# Minibinder mutations against a Triticeae Maf-like protein

Target, a Maf-like protein from Triticeae (possibly one domain of it): DTWNPRKQQDYLTASDQSLRTVQNPQLSSAREEPDMASSSNNSPSFKIILGSSSPARRAILSDMGYEFATMSADIDERAIRREKPEELVKALAEAKADAIKLNLVDGCADRDIRDPPTLLITSDQVVVSKGVIRERPRSMEEAREFIKAYSGDRALAVNYVLLTNLSTGATKGGWDIPEICFHHIPVEFIEEVVKEGDMTCVAGGLKLTHPSVLPFIKELVGTADGVRGLPRELTEKLIRESLEVNS

Starting binder: SKEERKESVKYLKEKIPELIKFLEEFIEEARKSPKYEDEYEYLKKQVEKLIKMLKKYQKRVEKLEKELQ

Backbone model:
């Protein structure tokens, strides 16, 4: 029953292709292949720490071809409040990075993070629906209410990804905001969507690529990996920028 | 509303079989691919669970259609 990140990613990639086919056959024929990251790690010039406990983010980063260690960012996310969702996810990703940096100072030798340079990846996501910021549901009842709000409507998955170069202290970050449009979800299906999807462990209570939800997705503007919590293209861009040395 | 539910039934009757077919084709392609050679049995098992869930949805759609008549 235990998935590894690679097998989960391959399965979810197949679900994503089905979503694209259902919504727009011409887009599903796009010649873009999801490529592993261009970085060859035969002689790695950098190390990665993923500051996330999210299985989806682990699976995505692994599928991009990176080797990495994971660390949990144990912060009180409720103590961090912003009215704008873009500001909220940025503040949370930054707080996660700060917490992990403190743990590294206490637990790791300086040379382990400086040579080769170590990049710390943190991120956060909220879903915005009907003007409401939706973080992880606190109960199955709240998850049901979120799904009802999405029914026949649209939601935004607001991501921020933060790269911290632990050798230099420099940071680079960016937003990715895919939009999901839903068909009406009959009440007879809401319980199954929540129950089968284990929706309390994801922002907005929505595992977009799970088959319990897939029949109800009308359109996705953006990428499934962005909805799952780690936008591939943005992450690769930030990694490259974090390694660039000014002359 | 009843009209929204009827439209959902019409949509789902068409779309759920498409998703099942896609997943079945994915398993067959994965069986043939060296990329999945070591993981194929685990992957197949997981995808078959999802197909089973979608088939439960088909039965639920049939029940809902009958109730809306």
């Amino acid at each position: 029953d235990t998935w590894n990140p690679r097998k989960q990613q391959d399965y979810l990639t197949a679900s994503d292709q089905s979503l694209r086919t259902v919504q727009n056959p011409q887009l599903s024929s796009a010649r873009e292949e999801p490529d592993m990251a261009s970085s060859s790690n035969n002689s790695p010039s950098f190390k990665i720490i993923l500051g996330s406990s999210s299985p989806a983010r682990r699976a995505i980063l692994s599928d991009m071809g990176y080797e990495f260690a994971t660390m949990s960012a144990d912060i009180d996310e409720r103590a961090i409040r912003r009215e704008k969702p873009e500001e909220l996810v940025k503040a949370l990703a930054e707080a996660k990075a700060d917490a992990i940096k403190l743990n590294l100072v206490d637990g790791c030798a300086d040379r382990d993070i400086r040579d080769p340079p170590t990049l710390l990846i943190t991120s956060d996501q909220v879903v915005v629906s009907k003007g409401v910021i939706r973080e992880r549901p606190r109960s199955m009842e709240e998850a049901r209410e979120f799904i009802k709000a999405y029914s026949g409507d649209r939601a935004l998955a607001v991501n921020y990804v933060l790269l911290t170069n632990l050798s230099t202290g420099a940071t680079k970050g960016g937003w990715d905001i895919p939009e999901i449009c839903f068909h009406h979800i009959p009440v007879e299906f809401i319980e199954e969507v929540v129950k089968e999807g284990d929706m309390t462990c994801v922002a907005g209570g929505l595992k977009l690529t799970h088959p319990s939800v897939l029949p109800f997705i009308k359109e996705l503007v953006g990428t499934a990996d962005g909805v799952r919590g780690l936008p591939r293209e943005l992450t690769e861009k930030l990694i490259r920028e974090s390694l660039e040395v000014n002359s | 509303s009843k009209e929204e539910r009827k439209e959902s039934v019409k949509y789902l009757k068409e779309k759920i079989p498409e998703l099942i077919k896609f997943l079945e084709e994915f398993i067959e392609e994965a069986r043939k691919s060296p990329k999945y050679e070591d993981e194929y049995e685990y992957l197949k098992k997981q995808v078959e669970k999802l197909i089973k869930m979608l088939k439960k949805y088909q039965k639920r759609v049939e029940k809902l259609e009958k109730e809306l008549q």

All structures and binding outcomes here were predicted by computation, and none was measured.

## S8→N/F22→Q

Binder S8 hydrogen-bonded to the target's H184 backbone and lay against P186, while binder F22 had no consistent partner. Compared with the starting binder, this mutant showed a large loss of predicted affinity. It could not be placed reliably on the target, leaving each mutation's share unclear.

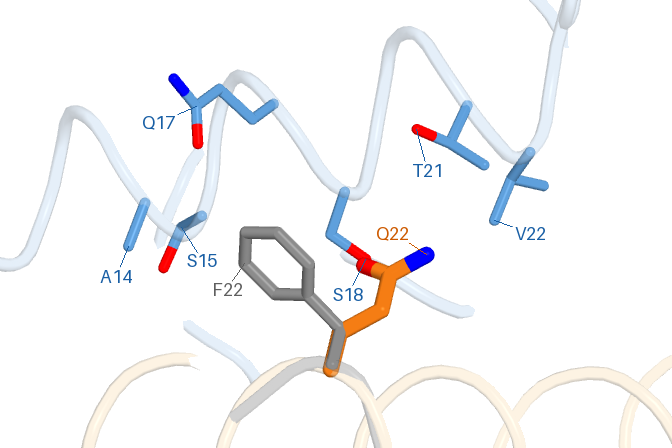
F22→Q overlaid on the earlier pose near target S15, Q17 and S18, with the old side chain gray, the new one orange and target residues blue. Only one of the repeated predictions is pictured each time, with dashes for its possible hydrogen bonds; a bond that most other predictions lack is treated as absent in the text.

## E4→L/L19→V

Binder E4 touched target H184, and binder L19 touched target P215. The predicted verdict was weaker binding, with no dependable pose. Valine may have been too short to reach the proline, but E4→L could also have been responsible.

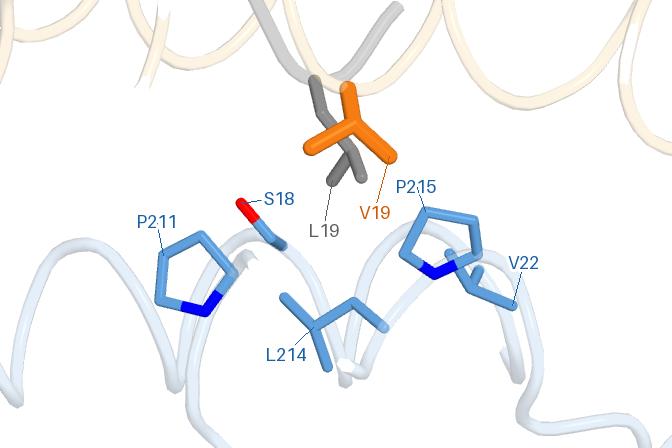
L19→V near target P211, L214 and P215.

## L54→N

Binder L54 only grazed target P211 and P215. As a result of L54→N, predicted affinity fell sharply, and the binding mode became uncertain. Such light contacts hardly explained the loss, so the leucine may also have supported packing between the binder's helices.

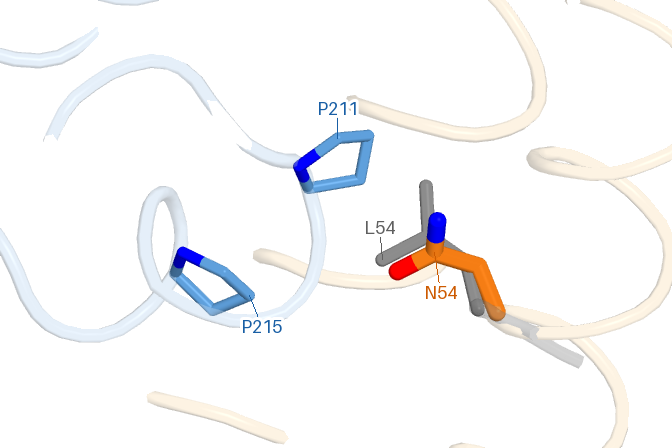
L54→N overlaid on the earlier pose beside target P211 and P215.

## F22→T/L64→Y

Binder F22 made no lasting contact, whereas L64 rested on target P186 and E188. Our model suggested that the pair hindered recognition. No reliable pose emerged to distinguish crowding by tyrosine from loss of the phenylalanine.

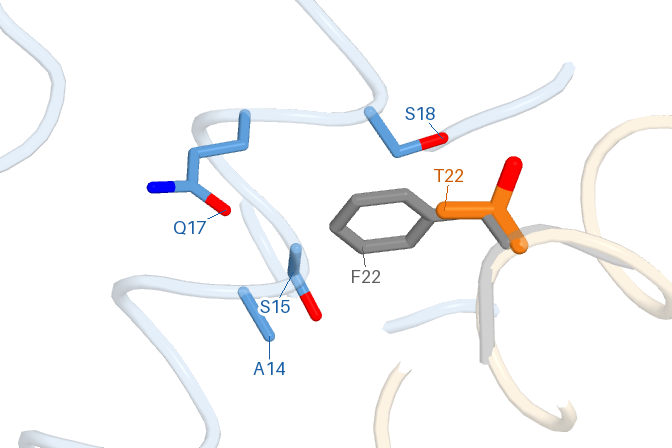
F22→T overlaid on the earlier pose near target S15, Q17 and S18.

## Y42→F

Binder Y42 had no regular partner on the target. Against the running best, still the starting binder, the mutant showed about the same predicted affinity and was not kept. F42 met target Q23, while binder K56 lost its salt bridge to target E192. The hydroxyl seemed dispensable.

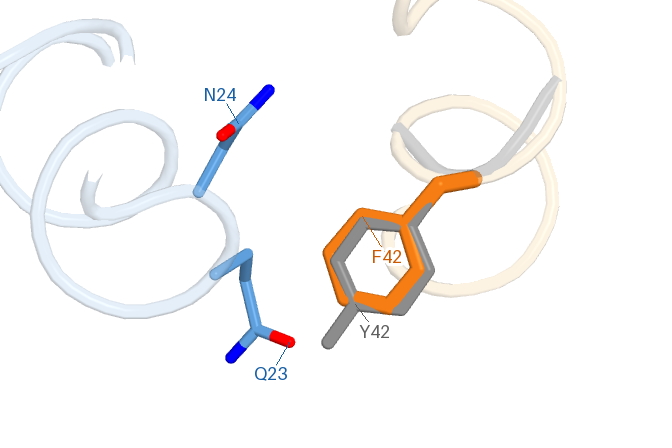
Y42→F near target Q23 and N24, with the old binder overlaid on the new pose.

## E39→M/L54→I

Binder E39 sat in a loop without steady target contact, and L54 brushed target P211 and P215. The computed verdict was much weaker binding, with no trustworthy placement. Together with L54→N, this hinted that leucine's shape mattered, although E39→M was never tested alone.

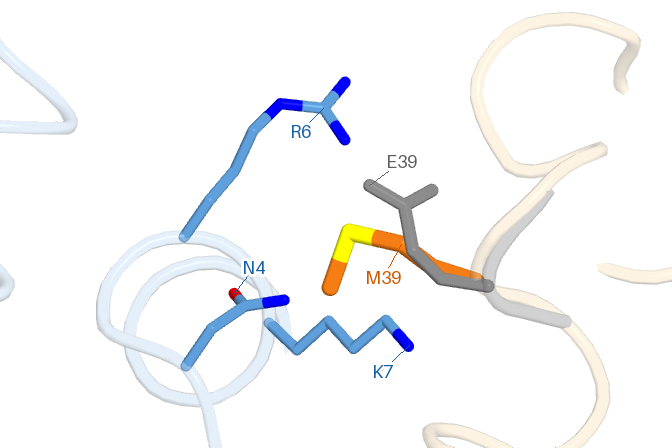
E39→M overlaid on the earlier pose near target N4, R6 and K7.

## S8→N/Y42→M

Binder S8 bonded to the target's H184 backbone, while binder Y42 lacked a stable contact. With these mutations, predicted affinity dropped steeply and the pose was unresolved. Both mutants carrying asparagine at position 8 had now fared badly, casting suspicion on it without isolating it.

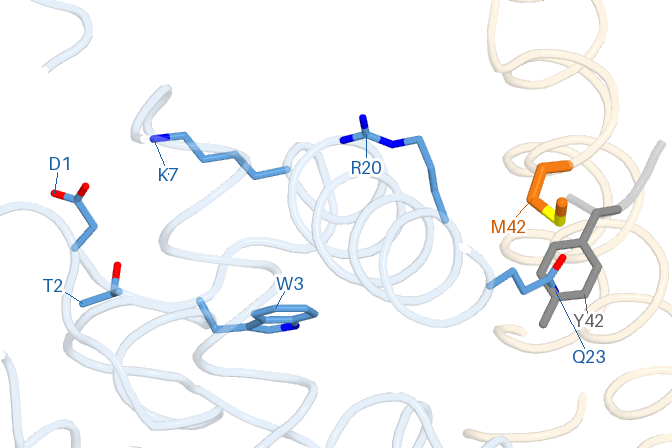
Y42→M near target W3, R20 and Q23.

## R5→S/Y42→F

Binder R5 formed a salt bridge with target E188, and binder Y42 had no settled partner. Our model suggested that recognition was essentially unaffected, so the running best stayed. S5 hydrogen-bonded to target H184, perhaps offsetting the lost bridge, and F42 lay against target R20 and Q23.

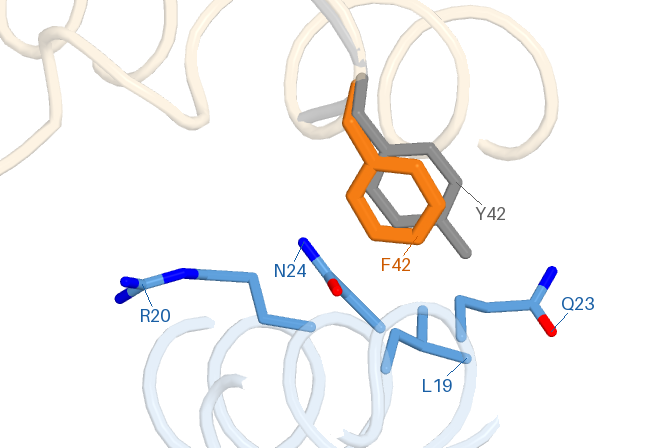
Y42→F near target R20 and Q23, with the old binder overlaid on the new pose.

## R60→E/V61→E

Binder R60 and V61 both touched target F189. R60 also bonded to the target's E188 backbone and formed a salt bridge with E192. Relative to the running best, the mutant showed a large loss of predicted affinity. No pose was convincing, but two glutamates would plausibly repel those acidic residues and cover the aromatic ring poorly.

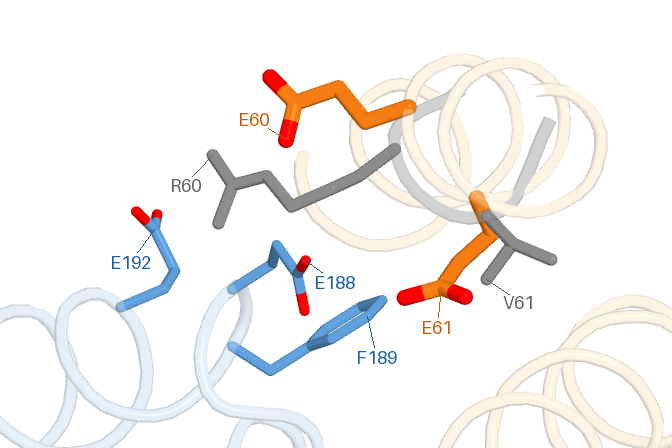
R60→E/V61→E overlaid on the earlier pose beside target E188, F189 and E192.

## R5→Q/Y57→K

Binder R5 paired with target E188. Binder Y57 nestled among target F189, E192, S212, P215 and F216 and hydrogen-bonded to the S212 backbone. Binding was predicted to be far worse, with no reliable pose. Since position 5 had tolerated serine, loss of the tyrosine was the likelier cause.

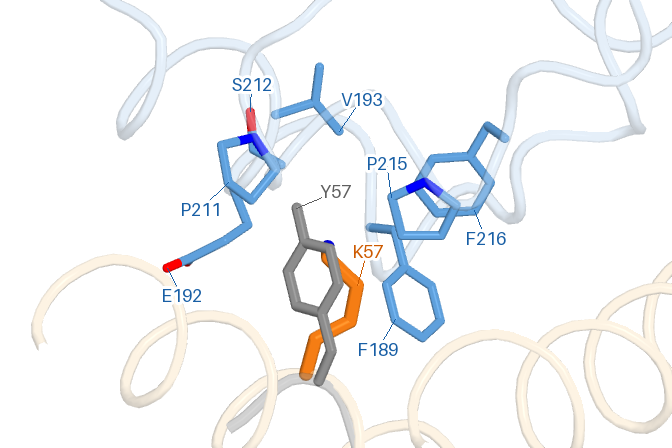
Y57→K overlaid on the earlier pose among target F189, S212, P215 and F216.

## R60→I

This mutation removed binder R60's bonds to target E188 and E192, beside F189. As a result, predicted affinity increased, and the mutant became the running best. I60 packed against target F189 and E192, suggesting that a compact nonpolar side chain suited this spot better than a salt bridge.

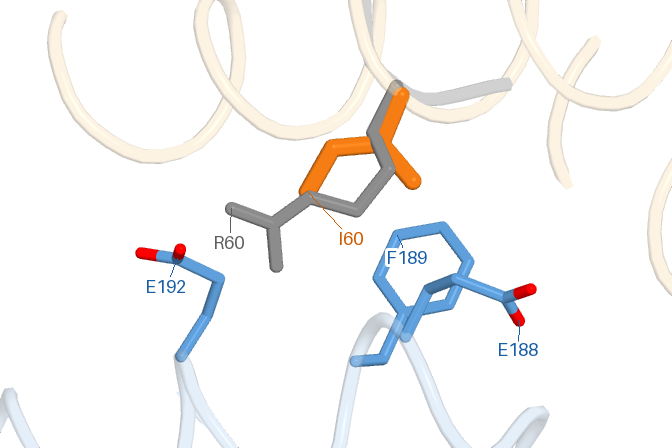
R60→I beside target E188, F189 and E192, with the old binder overlaid on the new pose.

## R5→K/L50→H

Binder R5 bridged to target E188, and binder L50 leaned on target P211. Our model suggested that the pair enhanced recognition, and both were carried forward. K5 kept the bridge and added target P186, while H50 touched target H210 as well as P211. Either added contact could have helped.

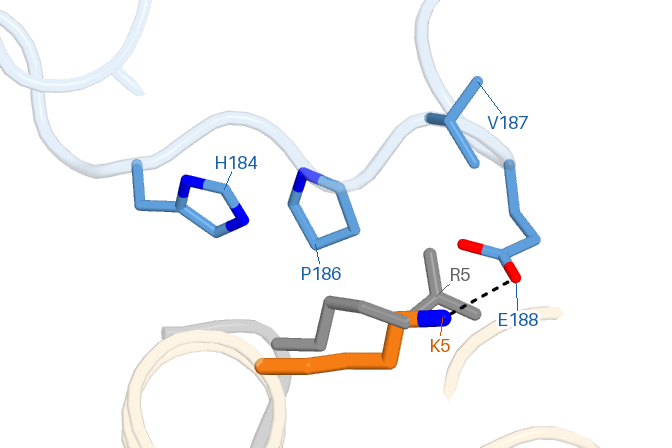
R5→K near target H184, P186 and E188.

## V61→I

Binder V61 sat against target F189. Compared with the running best, the mutant showed little change in predicted affinity and was set aside. I61 touched the same ring, so the extra carbon apparently added little. Elsewhere, binder E39 gained contact with target L27.

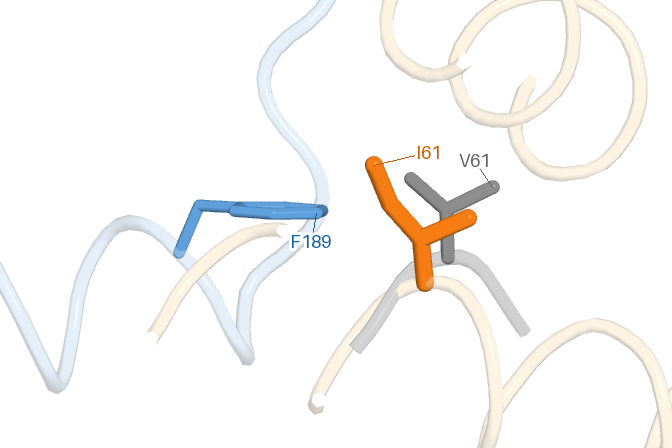
V61→I beside target F189.

## Y11→I/L12→F

Binder Y11 hydrogen-bonded to target H183 and the P215 backbone, and binder L12 contacted target F189 and F216. The predicted verdict was improved binding, making this the running best.

I11 gave up both hydrogen bonds but still touched target H183, while F12 spanned target H183, P186, F189, P215 and F216. Binder I16 also reached target P215, and binder H50 bonded to target S212. The larger ring probably filled this mostly nonpolar patch better, though neither mutation was tested alone.

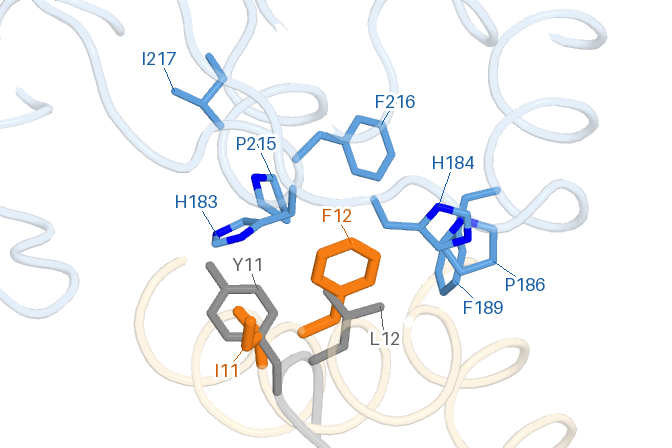
Y11→I/L12→F among target H183, P186, F189, P215 and F216.

## H50→A/M53→L

Binder H50 engaged target H210, P211 and S212, and binder M53 lay across target E192, V193, E196 and S212. Predicted affinity held after these mutations, and neither was adopted. A50 retained only P211, and L53 lost V193. New contacts from binder L54 to target S212 and binder Y57 to target V193 may have compensated.

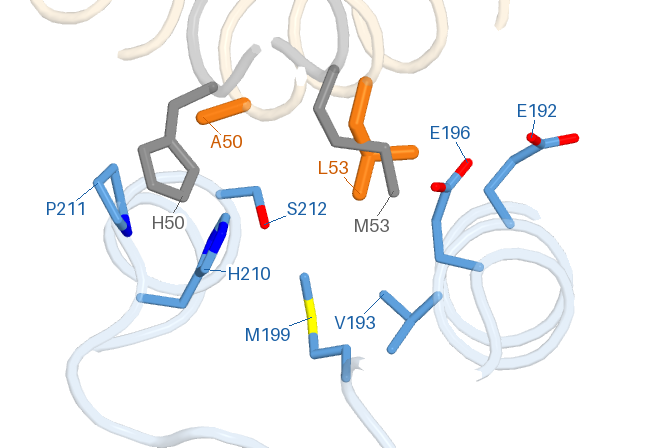
H50→A/M53→L near target E192, E196, H210, P211 and S212.

## S8→G

Binder S8 still bonded to the target's H184 backbone and touched P186. Our model suggested that glycine hindered recognition. G8 scarcely reached H184. Binder F12 lost target H183, and binder K56 and Y57 lost interactions with target E192, although binder F26 gained target D16. Serine probably helped seat the first helix, which glycine may also have loosened.

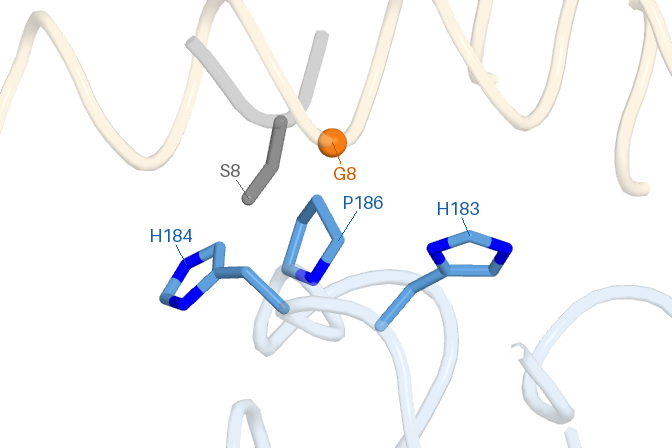
S8→G beside target H183, H184 and P186.

## I60→F/L64→K

Binder I60 and L64 both covered target E188 and F189, with I60 also reaching E192. Against the running best, the mutant showed a large loss of predicted affinity.

The pose shifted, leaving F60 on target P186, E188 and F189 and K64 just skimming E188. Binder K5 lost its bridge to E188, and binder K35 neared the like-charged target R20, though binder K49 gained a bridge to target E196. Extra bulk at 60, lost packing at 64, or both may have displaced the binder.

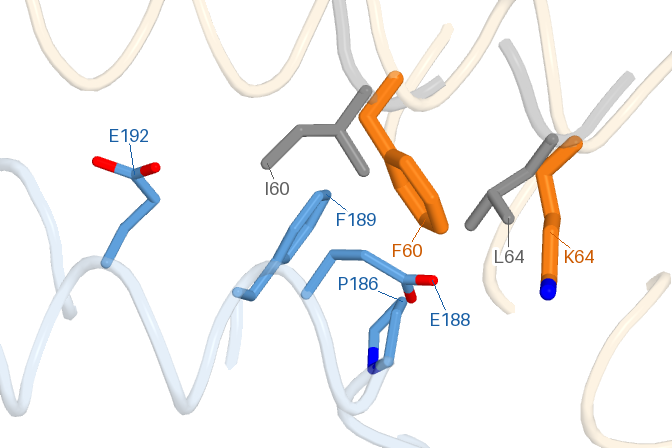
I60→F/L64→K near target P186, E188, F189 and E192.

## R5→K/Y11→I/L12→F/L50→H/R60→I

The best design overall carried these five mutations and was predicted to bind far better than the start, with a confidently modelled interface.

Final binder: SKEEKKESVKIFKEKIPELIKFLEEFIEEARKSPKYEDEYEYLKKQVEKHIKMLKKYQKIVEKLEKELQ

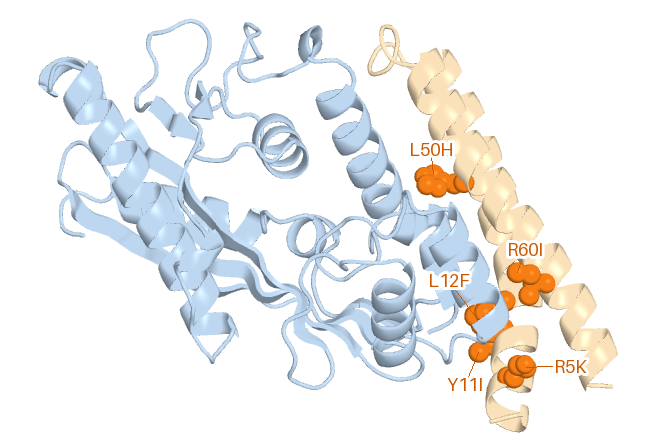
The final complex, with the target pale blue, the binder pale orange and side chains that differ from the start as orange spheres.

The predictions favored nonpolar coverage of target P186, F189, P215 and F216. Binder F12 and Y57 supplied aromatic rings at the centre, flanked by aliphatic I60, V61 and L64. Around them, the predictions favored serine at binder position 8 for the target's H184 backbone, and leucine at binder position 54. Binder K5 and K56 complemented the acidic rim of target E188, E192 and E196, while binder positions 5, 42, 50 and 53 tolerated some variation.

The predictions disfavored glycine at 8 and asparagine at 54. On the less certain evidence of paired mutations, they also argued against asparagine at 8, isoleucine at 54, lysine at 57, acids at 60 and 61, and a bulky ring at 60 combined with lysine at 64.